# Mutating an antibody Fv against a DUF86 domain-containing protein

A tryptophan sits among charged and nonpolar neighbours on a helix of the target, a DUF86 domain-containing protein from Methanomicrobiales. All structures and binding effects described here were predicted by computer, not measured in a laboratory.

Target sequence: MSKREVKLYLTDIDDAVSAIQSYTKDMTYEQLLVDRKTREAIILNFVVIGEAIKKIPQEVIDRHPEVPWKEFAGMRDKMVHGYFMISPAIIWETSRHDLAPLADAVKVLLRENA

Starting Fv: VH: EVQLVQSGAEVKKPGASVKVSCKASGYTSKWPLIHWVRQAPGQGLEWIGYIATDNDTPTYRRKFQGRVTMTADTSTSTVYMELSSLRSEDTAVYYCARKNPKIKPADGFAYWGQGTLVTVSS VL: DVQVTQSPSSLSASVGDRVTITCRSSQSLSGKYILGKPSWYLHKPGKAPQLLIYERSKRTSGVPDRFSGSGSGTDFTLTISSLQPEDFATYYCQQYFFYGATFGQGTKVEIK

Folding the sequences together gives this model.
């Protein structure tokens, strides 16, 4: 996989993370629970993240062991196969708590490949 | 007011199983994640896993995978944690715990059960 | 894997003393990549742990002002500005990582 192709996937991840953070920044869990449109938008962006992560070469993944790469890829699989089985609480926790290491690592990786 | 009330102390032999219950009483929030944490004598707190009660989906710490089963009964507002193939090092106080969903973000376990002592001895 | 280490493991102090407990999270590459912001708990024998601080520095409702949390990067602190008799307990820091938790080994605060 070329350096240019990896950069495109990293950019997809960066954009998707920024979207989720924007959608949730002024929201409570109770508001998310009743806001189906926002939940579906967040889910779409997690699918983008998980798909893009699966395209990242393992040597790039290994440079950032602090990032839960497998968990994000696994979350995409649950969203595609688990149907409507994802708890809104999991969507909330991942959106509000677990994105930061991924966001930071992707920004570093993009600067390194610029 | 949310209260988490656990089942009473258990004494078990090595190789047996134990099933600890945790019932939400009082006002119940819609937050579905119930975590389990234990403390062995002279040791620190150790996270075991959680169950999402809205879809009965557990997640276990790798150390406990294959030995722990978490289930929920929504009709009684009760979750269960079963630990099998018990060893002496499983002697501990077992807690259920929940985050406060009204805090933004929902960090830290604000609500704890009273704890259940499980003793594994010959 | 993220590891959480507390320092000291125990300390002796008198009522009125200022107490500082340190929590260090493991780092990955450059020290920029830290997991979450820690929570702090007070734990007394025979009782459930009590959440004191969440999100590094926010006090839980009803927690006295003498408790404060601070820090950045991988190094975080809990400070008790003036130790009271009820504060003799074991204190734990906790990192939260993708639905899971990792606790420090604890710091026992004993009466001198």
């Amino acid at each position: 996989m070329s350096k240019r192709e990896v950069k495109l996937y990293l950019t997809d991840i960066d954009d998707a993370v920024s979207a989720i953070q924007s959608y949730t920044k002024d929201m409570t869990y109770e508001q998310l629970l009743v806001d189906r449109k926002t939940r579906e938008a967040i889910i779409l962006n997690f699918v983008v993240i998980g798909e893009a992560i699966k395209k990242i070469p393992q040597e790039v993944i290994d440079r950032h062991p602090e990032v839960p790469w497998k968990e994000f890829a696994g979350m995409r699989d649950k969203m595609v196969h688990g149907y409507f089985m994802i708890s809104p609480a999991i969507i909330w926790e991942t959106s509000r708590h677990d994105l930061a290491p991924l966001a930071d690592a992707v920004k570093v990786l993009l600067r390194e490949n610029a | 007011e949310v209260q988490l009330v656990q089942s009473g102390a258990e004494v078990k032999k090595p190789g047996a199983s134990v099933k600890v219950s945790c019932k939400a009483s009082g006002y119940t929030s819609k937050w579905p994640l119930i975590h389990w944490v234990r403390q062995a004598p002279g040791q620190g707190l150790e996270w075991i896993g959680y169950i999402a009660t809205d879809n009965d989906t557990p997640t276990y710490r790798r150390k406990f995978q294959g030995r722990v089963t978490m289930t929920a009964d929504t009709s009684t507002s009760t979750v269960y944690m079963e630990l099998s193939s018990l060893r002496s090092e499983d002697t501990a106080v077992y807690y259920c715990a929940r985050k406060n969903p009204k805090i933004k973000p929902a960090d830290g376990f604000a609500y704890w059960g009273q704890g259940t002592l499980v003793t594994v001895s010959s | 894997d993220v590891q959480v280490t507390q320092s000291p493991s125990s300390l002796s102090a008198s009522v009125g003393d200022r107490v500082t407990i340190t929590c260090r999270s493991s780092q990955s590459l450059s020290g920029k990549y830290i997991l979450g912001k820690p929570s702090w708990y007070l734990h007394k024998p025979g009782k459930a742990p009590q959440l004191l601080i969440y999100e590094r520095s926010k006090r839980t409702s009803g927690v006295p002002d003498r408790f404060s949390g601070s820090g950045s990067g991988t190094d975080f602190t809990l400070t008790i500005s003036s130790l009271q008799p009820e504060d003799f307990a074991t204190y734990y820091c906790q990192q939260y990582f993708f639905y899971g938790a990792t606790f420090g080994q604890g710091t026992k605060v004993e009466i001198k």

Antibody residues are marked HC (heavy chain) or LC (light chain), and unmarked residues belong to the target. Numbering is sequential along each chain.

## HC W31→S

HC W31→S, in CDR-H1, was predicted to weaken binding. It replaced a large aromatic side chain with a small polar one, but neither the starting design nor the mutant could be placed reliably on the target, so no contact explained the loss.

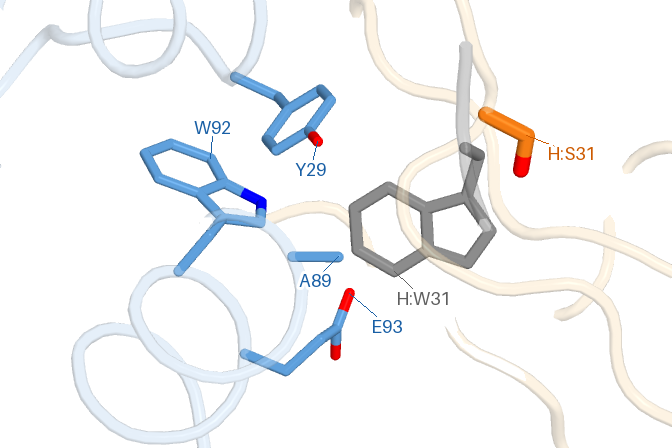
HC W31→S, with the old side chain in gray, the new one in orange and target Y29, A89, W92 and E93 in blue. In every panel, a dashed line is a polar contact in that particular model; the discussion ignores those that don't recur across predictions.

## HC L33→I and HC D54→R

Pairing HC L33→I in CDR-H1 with HC D54→R in CDR-H2 was expected to give a weaker binder. One mutation shifted a branch point and the other reversed a charge. Their effects could not be separated, and the pose stayed uncertain.

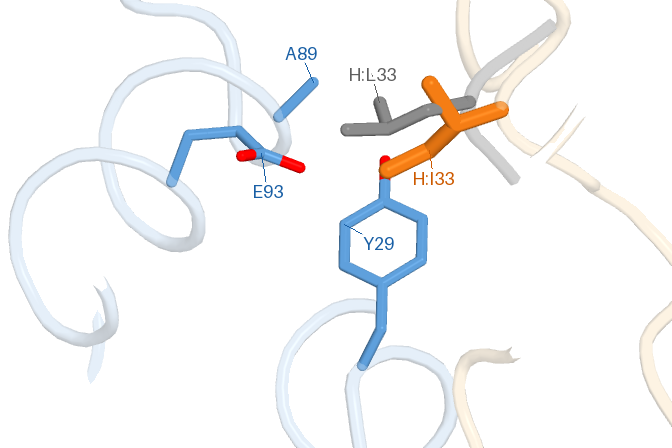
HC L33→I with target Y29, A89 and E93, the old binder laid onto the new pose.

## HC L33→F and LC S28→E

HC L33→F with LC S28→E, in CDR-L1, was predicted to weaken binding. The mutant added an aromatic ring and a negative charge, but yielded no dependable contacts to interpret.

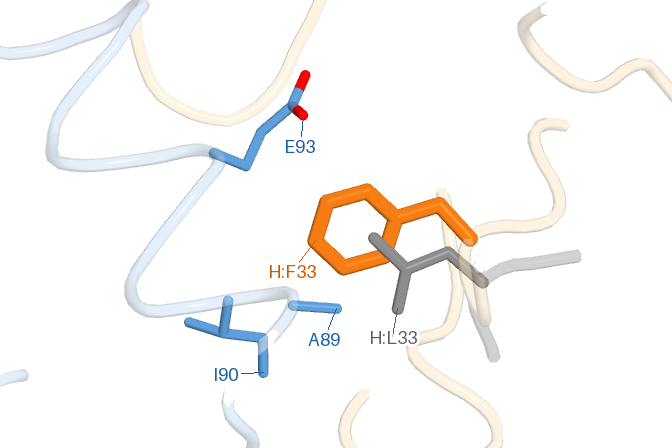
HC L33→F with target A89, I90 and E93.

## LC F98→Y

The CDR-L3 mutant LC F98→Y was expected to be a weaker binder. It added only a hydroxyl to the ring, and the model left that group's surroundings unresolved.

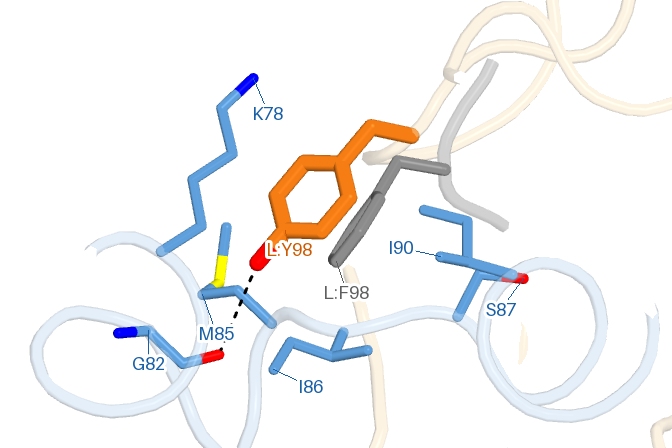
LC F98→Y with target K78, M85, I86 and I90, the old binder laid onto the new pose.

## LC F98→L

LC F98→L was predicted to weaken binding. Leucine kept the position nonpolar but gave up the flat ring. Together with the tyrosine result, this suggested a preference for phenylalanine, though no trustworthy pose showed why.

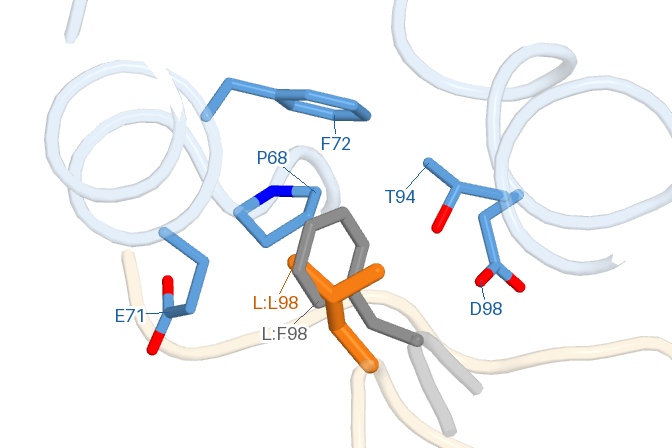
LC F98→L with target P68, E71, F72, T94 and D98.

## HC L33→V and HC K99→R

Combining HC L33→V with HC K99→R, in CDR-H3, was expected to make a weaker binder. Both mutations were chemically conservative, and the uncertain placement offered no explanation. The starting Fv remained the working design.

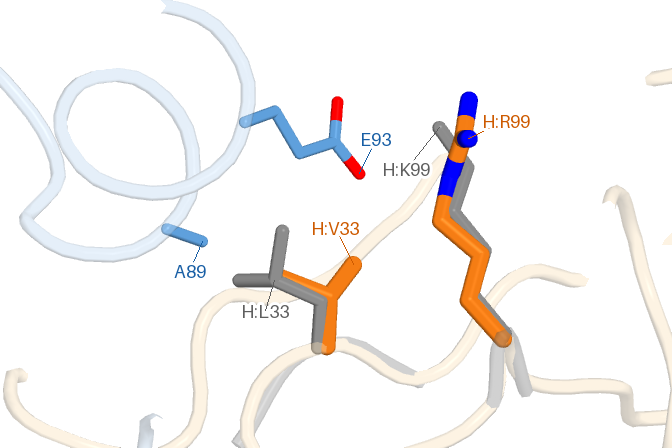
HC L33→V and HC K99→R with target A89 and E93, the old binder laid onto the new pose.

## LC L29→K and LC A101→R

LC L29→K in CDR-L1 and LC A101→R in CDR-L3 were together predicted to strengthen binding, and both entered the working design. The Fv now took a well-defined pose, in which LC K29 made no consistent target contact and LC R101 only grazed E93. A positive charge near that glutamate may have helped, but neither mutation was tested alone.

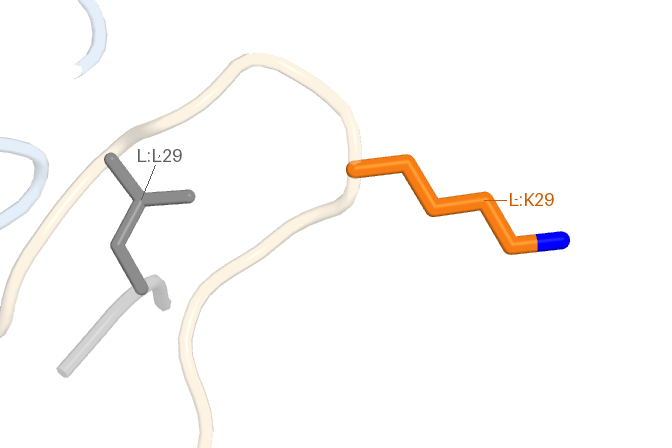
LC L29→K, the old binder laid onto the new pose, with no target residue close enough to draw.

## HC P105→D

HC P105→D, in CDR-H3, was expected to give a stronger binder and was carried forward. Proline had rested against H97. Aspartate kept that packing, added a backbone hydrogen bond to H97, and lay against R96, forming a salt bridge with it.

Next door, HC K104 gained packing against W92 and hydrogen bonds to the backbones of K25 and M27. The acid plausibly complemented R96, while removing proline's constraint may have let the loop settle better.

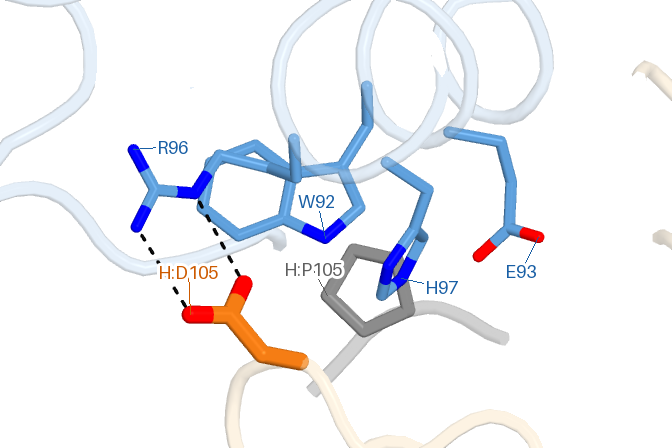
HC P105→D with target W92, E93, R96 and H97.

## HC W31→S and LC S30→L

The mutant carrying HC W31→S and LC S30→L was expected to be a much weaker binder. In the working design, HC W31 lay against Y29, A89, W92 and E93, whereas LC S30, in CDR-L1, had no lasting target contact. The mutant lost its defined pose. The missing tryptophan was the likelier cause, although this pair alone could not establish that.

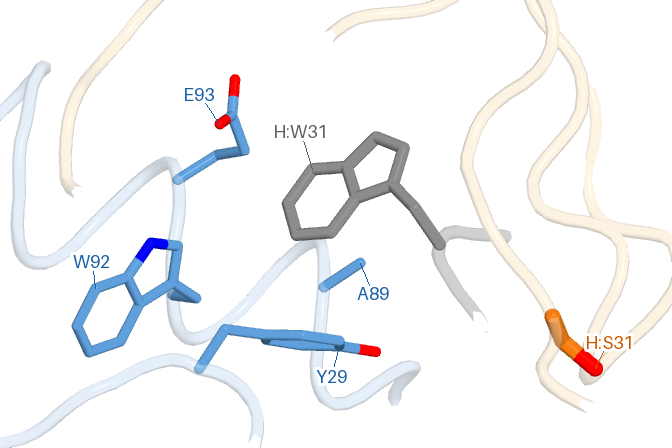
HC W31→S with target Y29, A89, W92 and E93, the mutant laid onto the earlier pose.

## HC D105→I

HC D105→I was predicted to weaken binding. Isoleucine still touched H97 but lost the backbone hydrogen bond to it and the salt bridge with R96. HC K104 traded its hydrogen bonds to K25 and M27 for a backbone hydrogen bond to W92, and HC K99 lost a salt bridge with E93. Both proline and isoleucine trailed aspartate, suggesting that nonpolar contact could not replace its polar interactions.

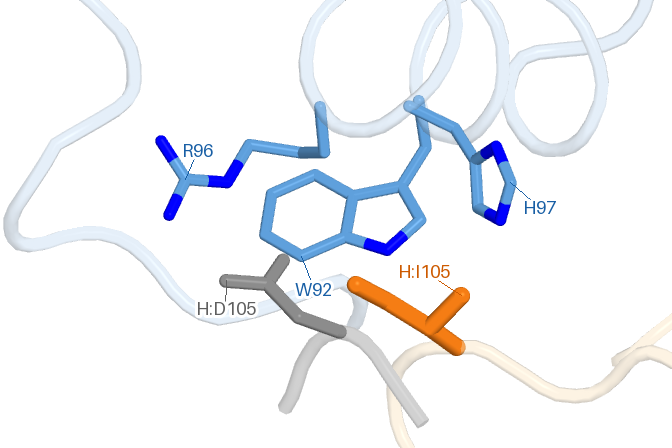
HC D105→I with target W92, R96 and H97.

## HC D54→N

HC D54→N was predicted to weaken binding sharply. Aspartate had sat against S87 and hydrogen-bonded to it, and with asparagine the Fv could no longer be placed reliably. The two side chains are similar in size, so the charged carboxylate, a better hydrogen-bond acceptor than an amide, probably mattered.

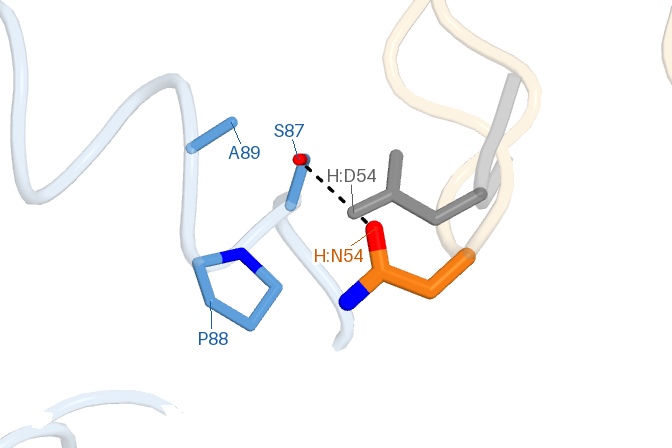
HC D54→N with target S87, P88 and A89.

## HC W31→S

Made alone in the working design, HC W31→S was expected to give a far weaker binder. The defined pose disappeared again, this time with no light-chain mutation to share the blame. Serine was presumably too small to cover the surface that the indole ring had spanned across Y29, A89, W92 and E93.

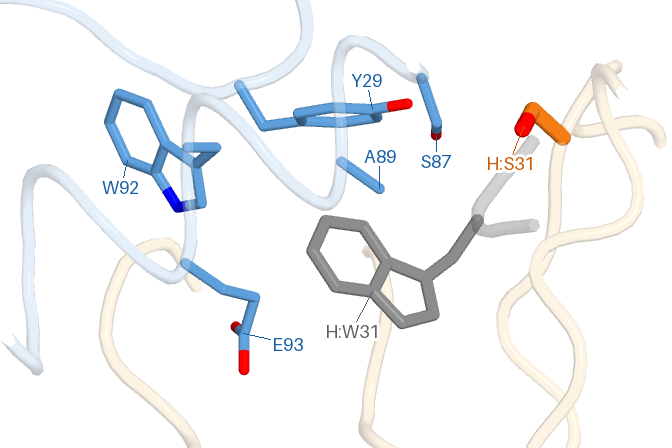
HC W31→S with target Y29, S87, A89, W92 and E93, the mutant laid onto the earlier pose.

## HC A52→Y and LC S30→T

HC A52→Y, in CDR-H2, together with LC S30→T was predicted to weaken binding greatly. HC A52 had just brushed S87, LC S30 had no regular target partner, and the mutant had no settled pose. Tyrosine may have crowded the region around S87, but its effect was not isolated.

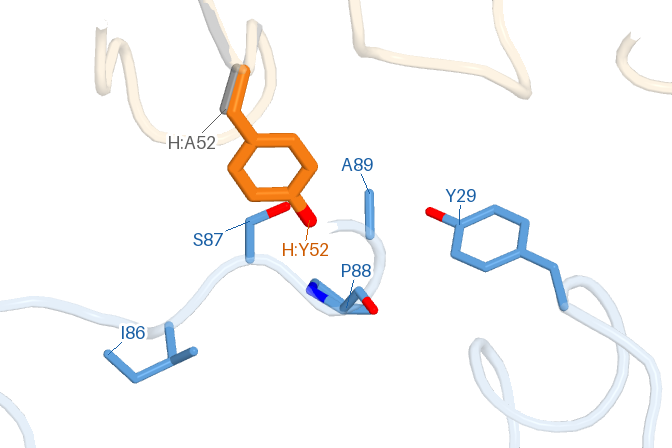
HC A52→Y with target Y29, I86, S87, P88 and A89, the mutant laid onto the earlier pose.

## HC D107→I

The CDR-H3 mutant HC D107→I was expected to be a much stronger binder and became the working design. Aspartate had scarcely reached H97, whereas isoleucine packed against it, suggesting that this side of the histidine suited a nonpolar partner.

Elsewhere, HC K104 gained a backbone hydrogen bond to W92, LC Y96 came against E93, and LC F97 met P68. The predicted gain came even though HC K99 lost its salt bridge with E93 and HC D105 lost its packing against R96.

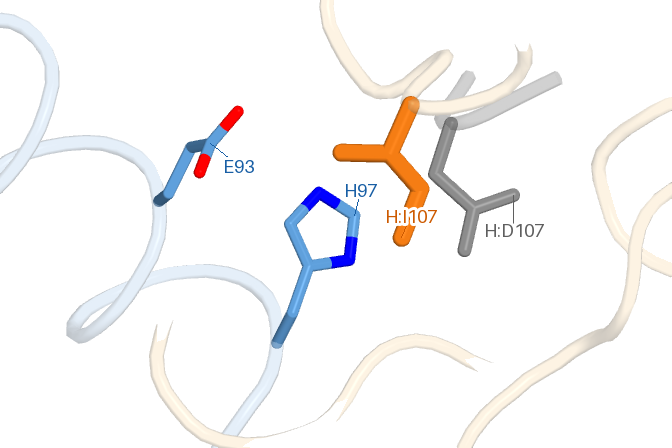
HC D107→I with target E93 and H97.

## LC F97→I

LC F97→I, in CDR-L3, was predicted to leave binding about the same. Phenylalanine had touched P68 and E71, while isoleucine reached only P68, so the E71 contact seemed to contribute little. The working design kept phenylalanine.

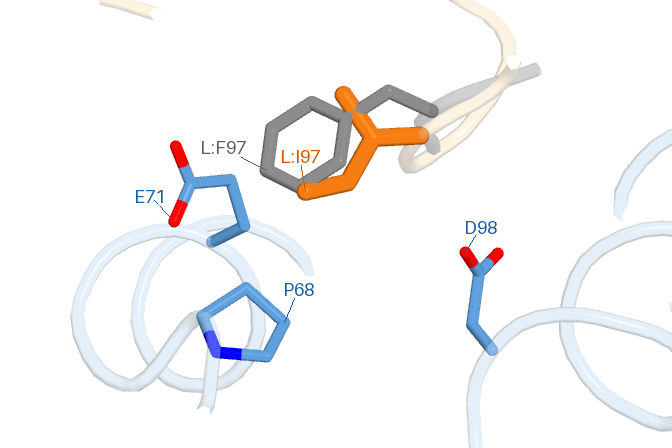
LC F97→I with target P68, E71 and D98.

## LC F98→Y

In this working design, LC F98→Y was expected to make a weaker binder. Phenylalanine had nestled among P68, E71, F72, M75 and D98, with a backbone hydrogen bond to D98. Tyrosine hydrogen-bonded to the backbone of E71 but lost the D98 bond and the contacts with F72 and M75.

Nearby, LC Y99 gained a hydrogen bond to T94, while LC Y96 lost its packing against E93 and LC F97 left P68 and E71. Accommodating the hydroxyl apparently cost more in packing than the new hydrogen bonds repaid.

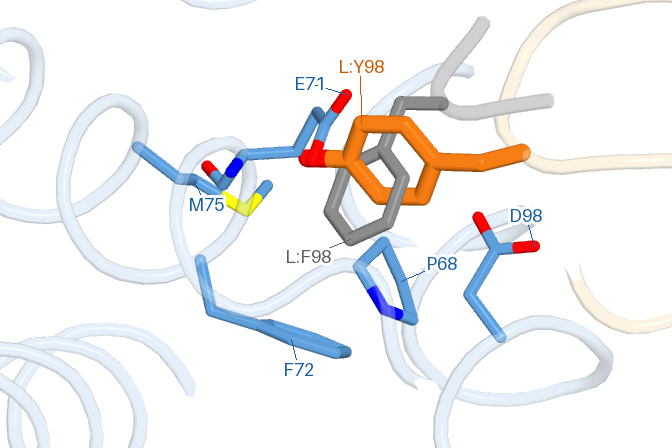
LC F98→Y with target P68, E71, F72, M75 and D98.

## LC Y33→R

LC Y33→R, in CDR-L1, left predicted binding essentially unchanged and was not kept. Tyrosine had lain across E66, V67 and P68. Arginine touched only E66 but formed a salt bridge with it, which may have offset the lost packing.

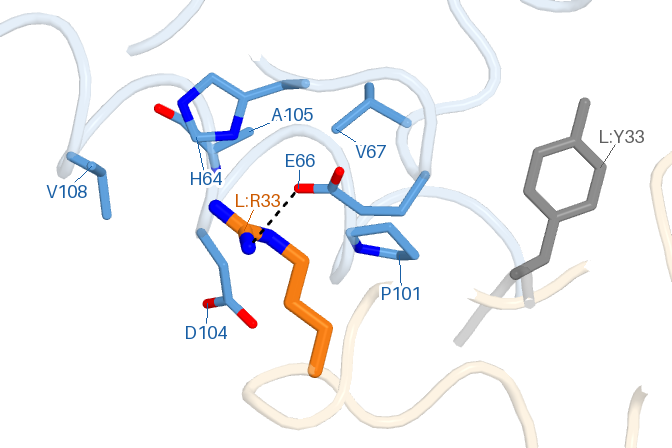
LC Y33→R with target H64, E66, V67 and P101, the old binder laid onto the new pose.

## The resulting design

The best design carried LC L29→K, LC A101→R, HC P105→D and HC D107→I. It was expected to be a much stronger binder than the starting Fv, and its interface was modelled with confidence.

Final Fv: VH: EVQLVQSGAEVKKPGASVKVSCKASGYTSKWPLIHWVRQAPGQGLEWIGYIATDNDTPTYRRKFQGRVTMTADTSTSTVYMELSSLRSEDTAVYYCARKNPKIKDAIGFAYWGQGTLVTVSS VL: DVQVTQSPSSLSASVGDRVTITCRSSQSKSGKYILGKPSWYLHKPGKAPQLLIYERSKRTSGVPDRFSGSGSGTDFTLTISSLQPEDFATYYCQQYFFYGRTFGQGTKVEIK

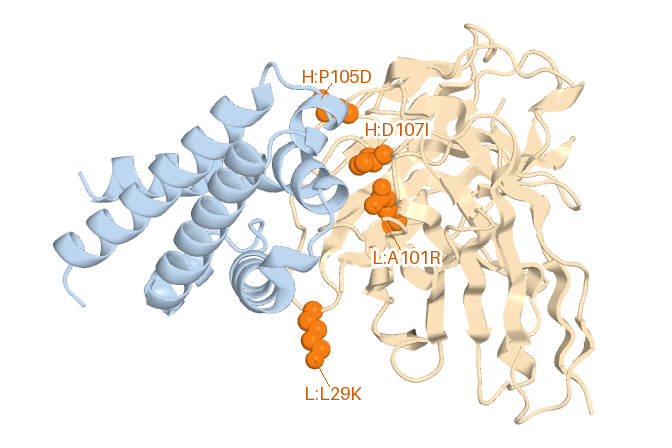
The final complex, with the target in pale blue, the Fv in pale orange and side chains that differ from the start as orange spheres.

## What this target wants from a binder

On the heavy chain, the predictions favored a broad aromatic ring at HC 31, against Y29, A89, W92 and E93, and a carboxylate at HC 54 for S87. In CDR-H3 they favored an acid at HC 105 to pair with R96 and a nonpolar side chain at HC 107 against H97.

On the light chain, they favored phenylalanine at LC 98, reaching F72 and M75. LC K29 and LC R101 were supported only as a pair, with the arginine forming a salt bridge to E93 in the final model. LC 97 tolerated isoleucine, and LC 33 tolerated arginine.

The predictions argued against shrinking HC W31 to serine, neutralizing HC D54 or HC D105, and replacing LC F98 with tyrosine or leucine. Bulk at HC 52 and changes to HC L33 also looked unfavorable, though they appeared only in double mutants.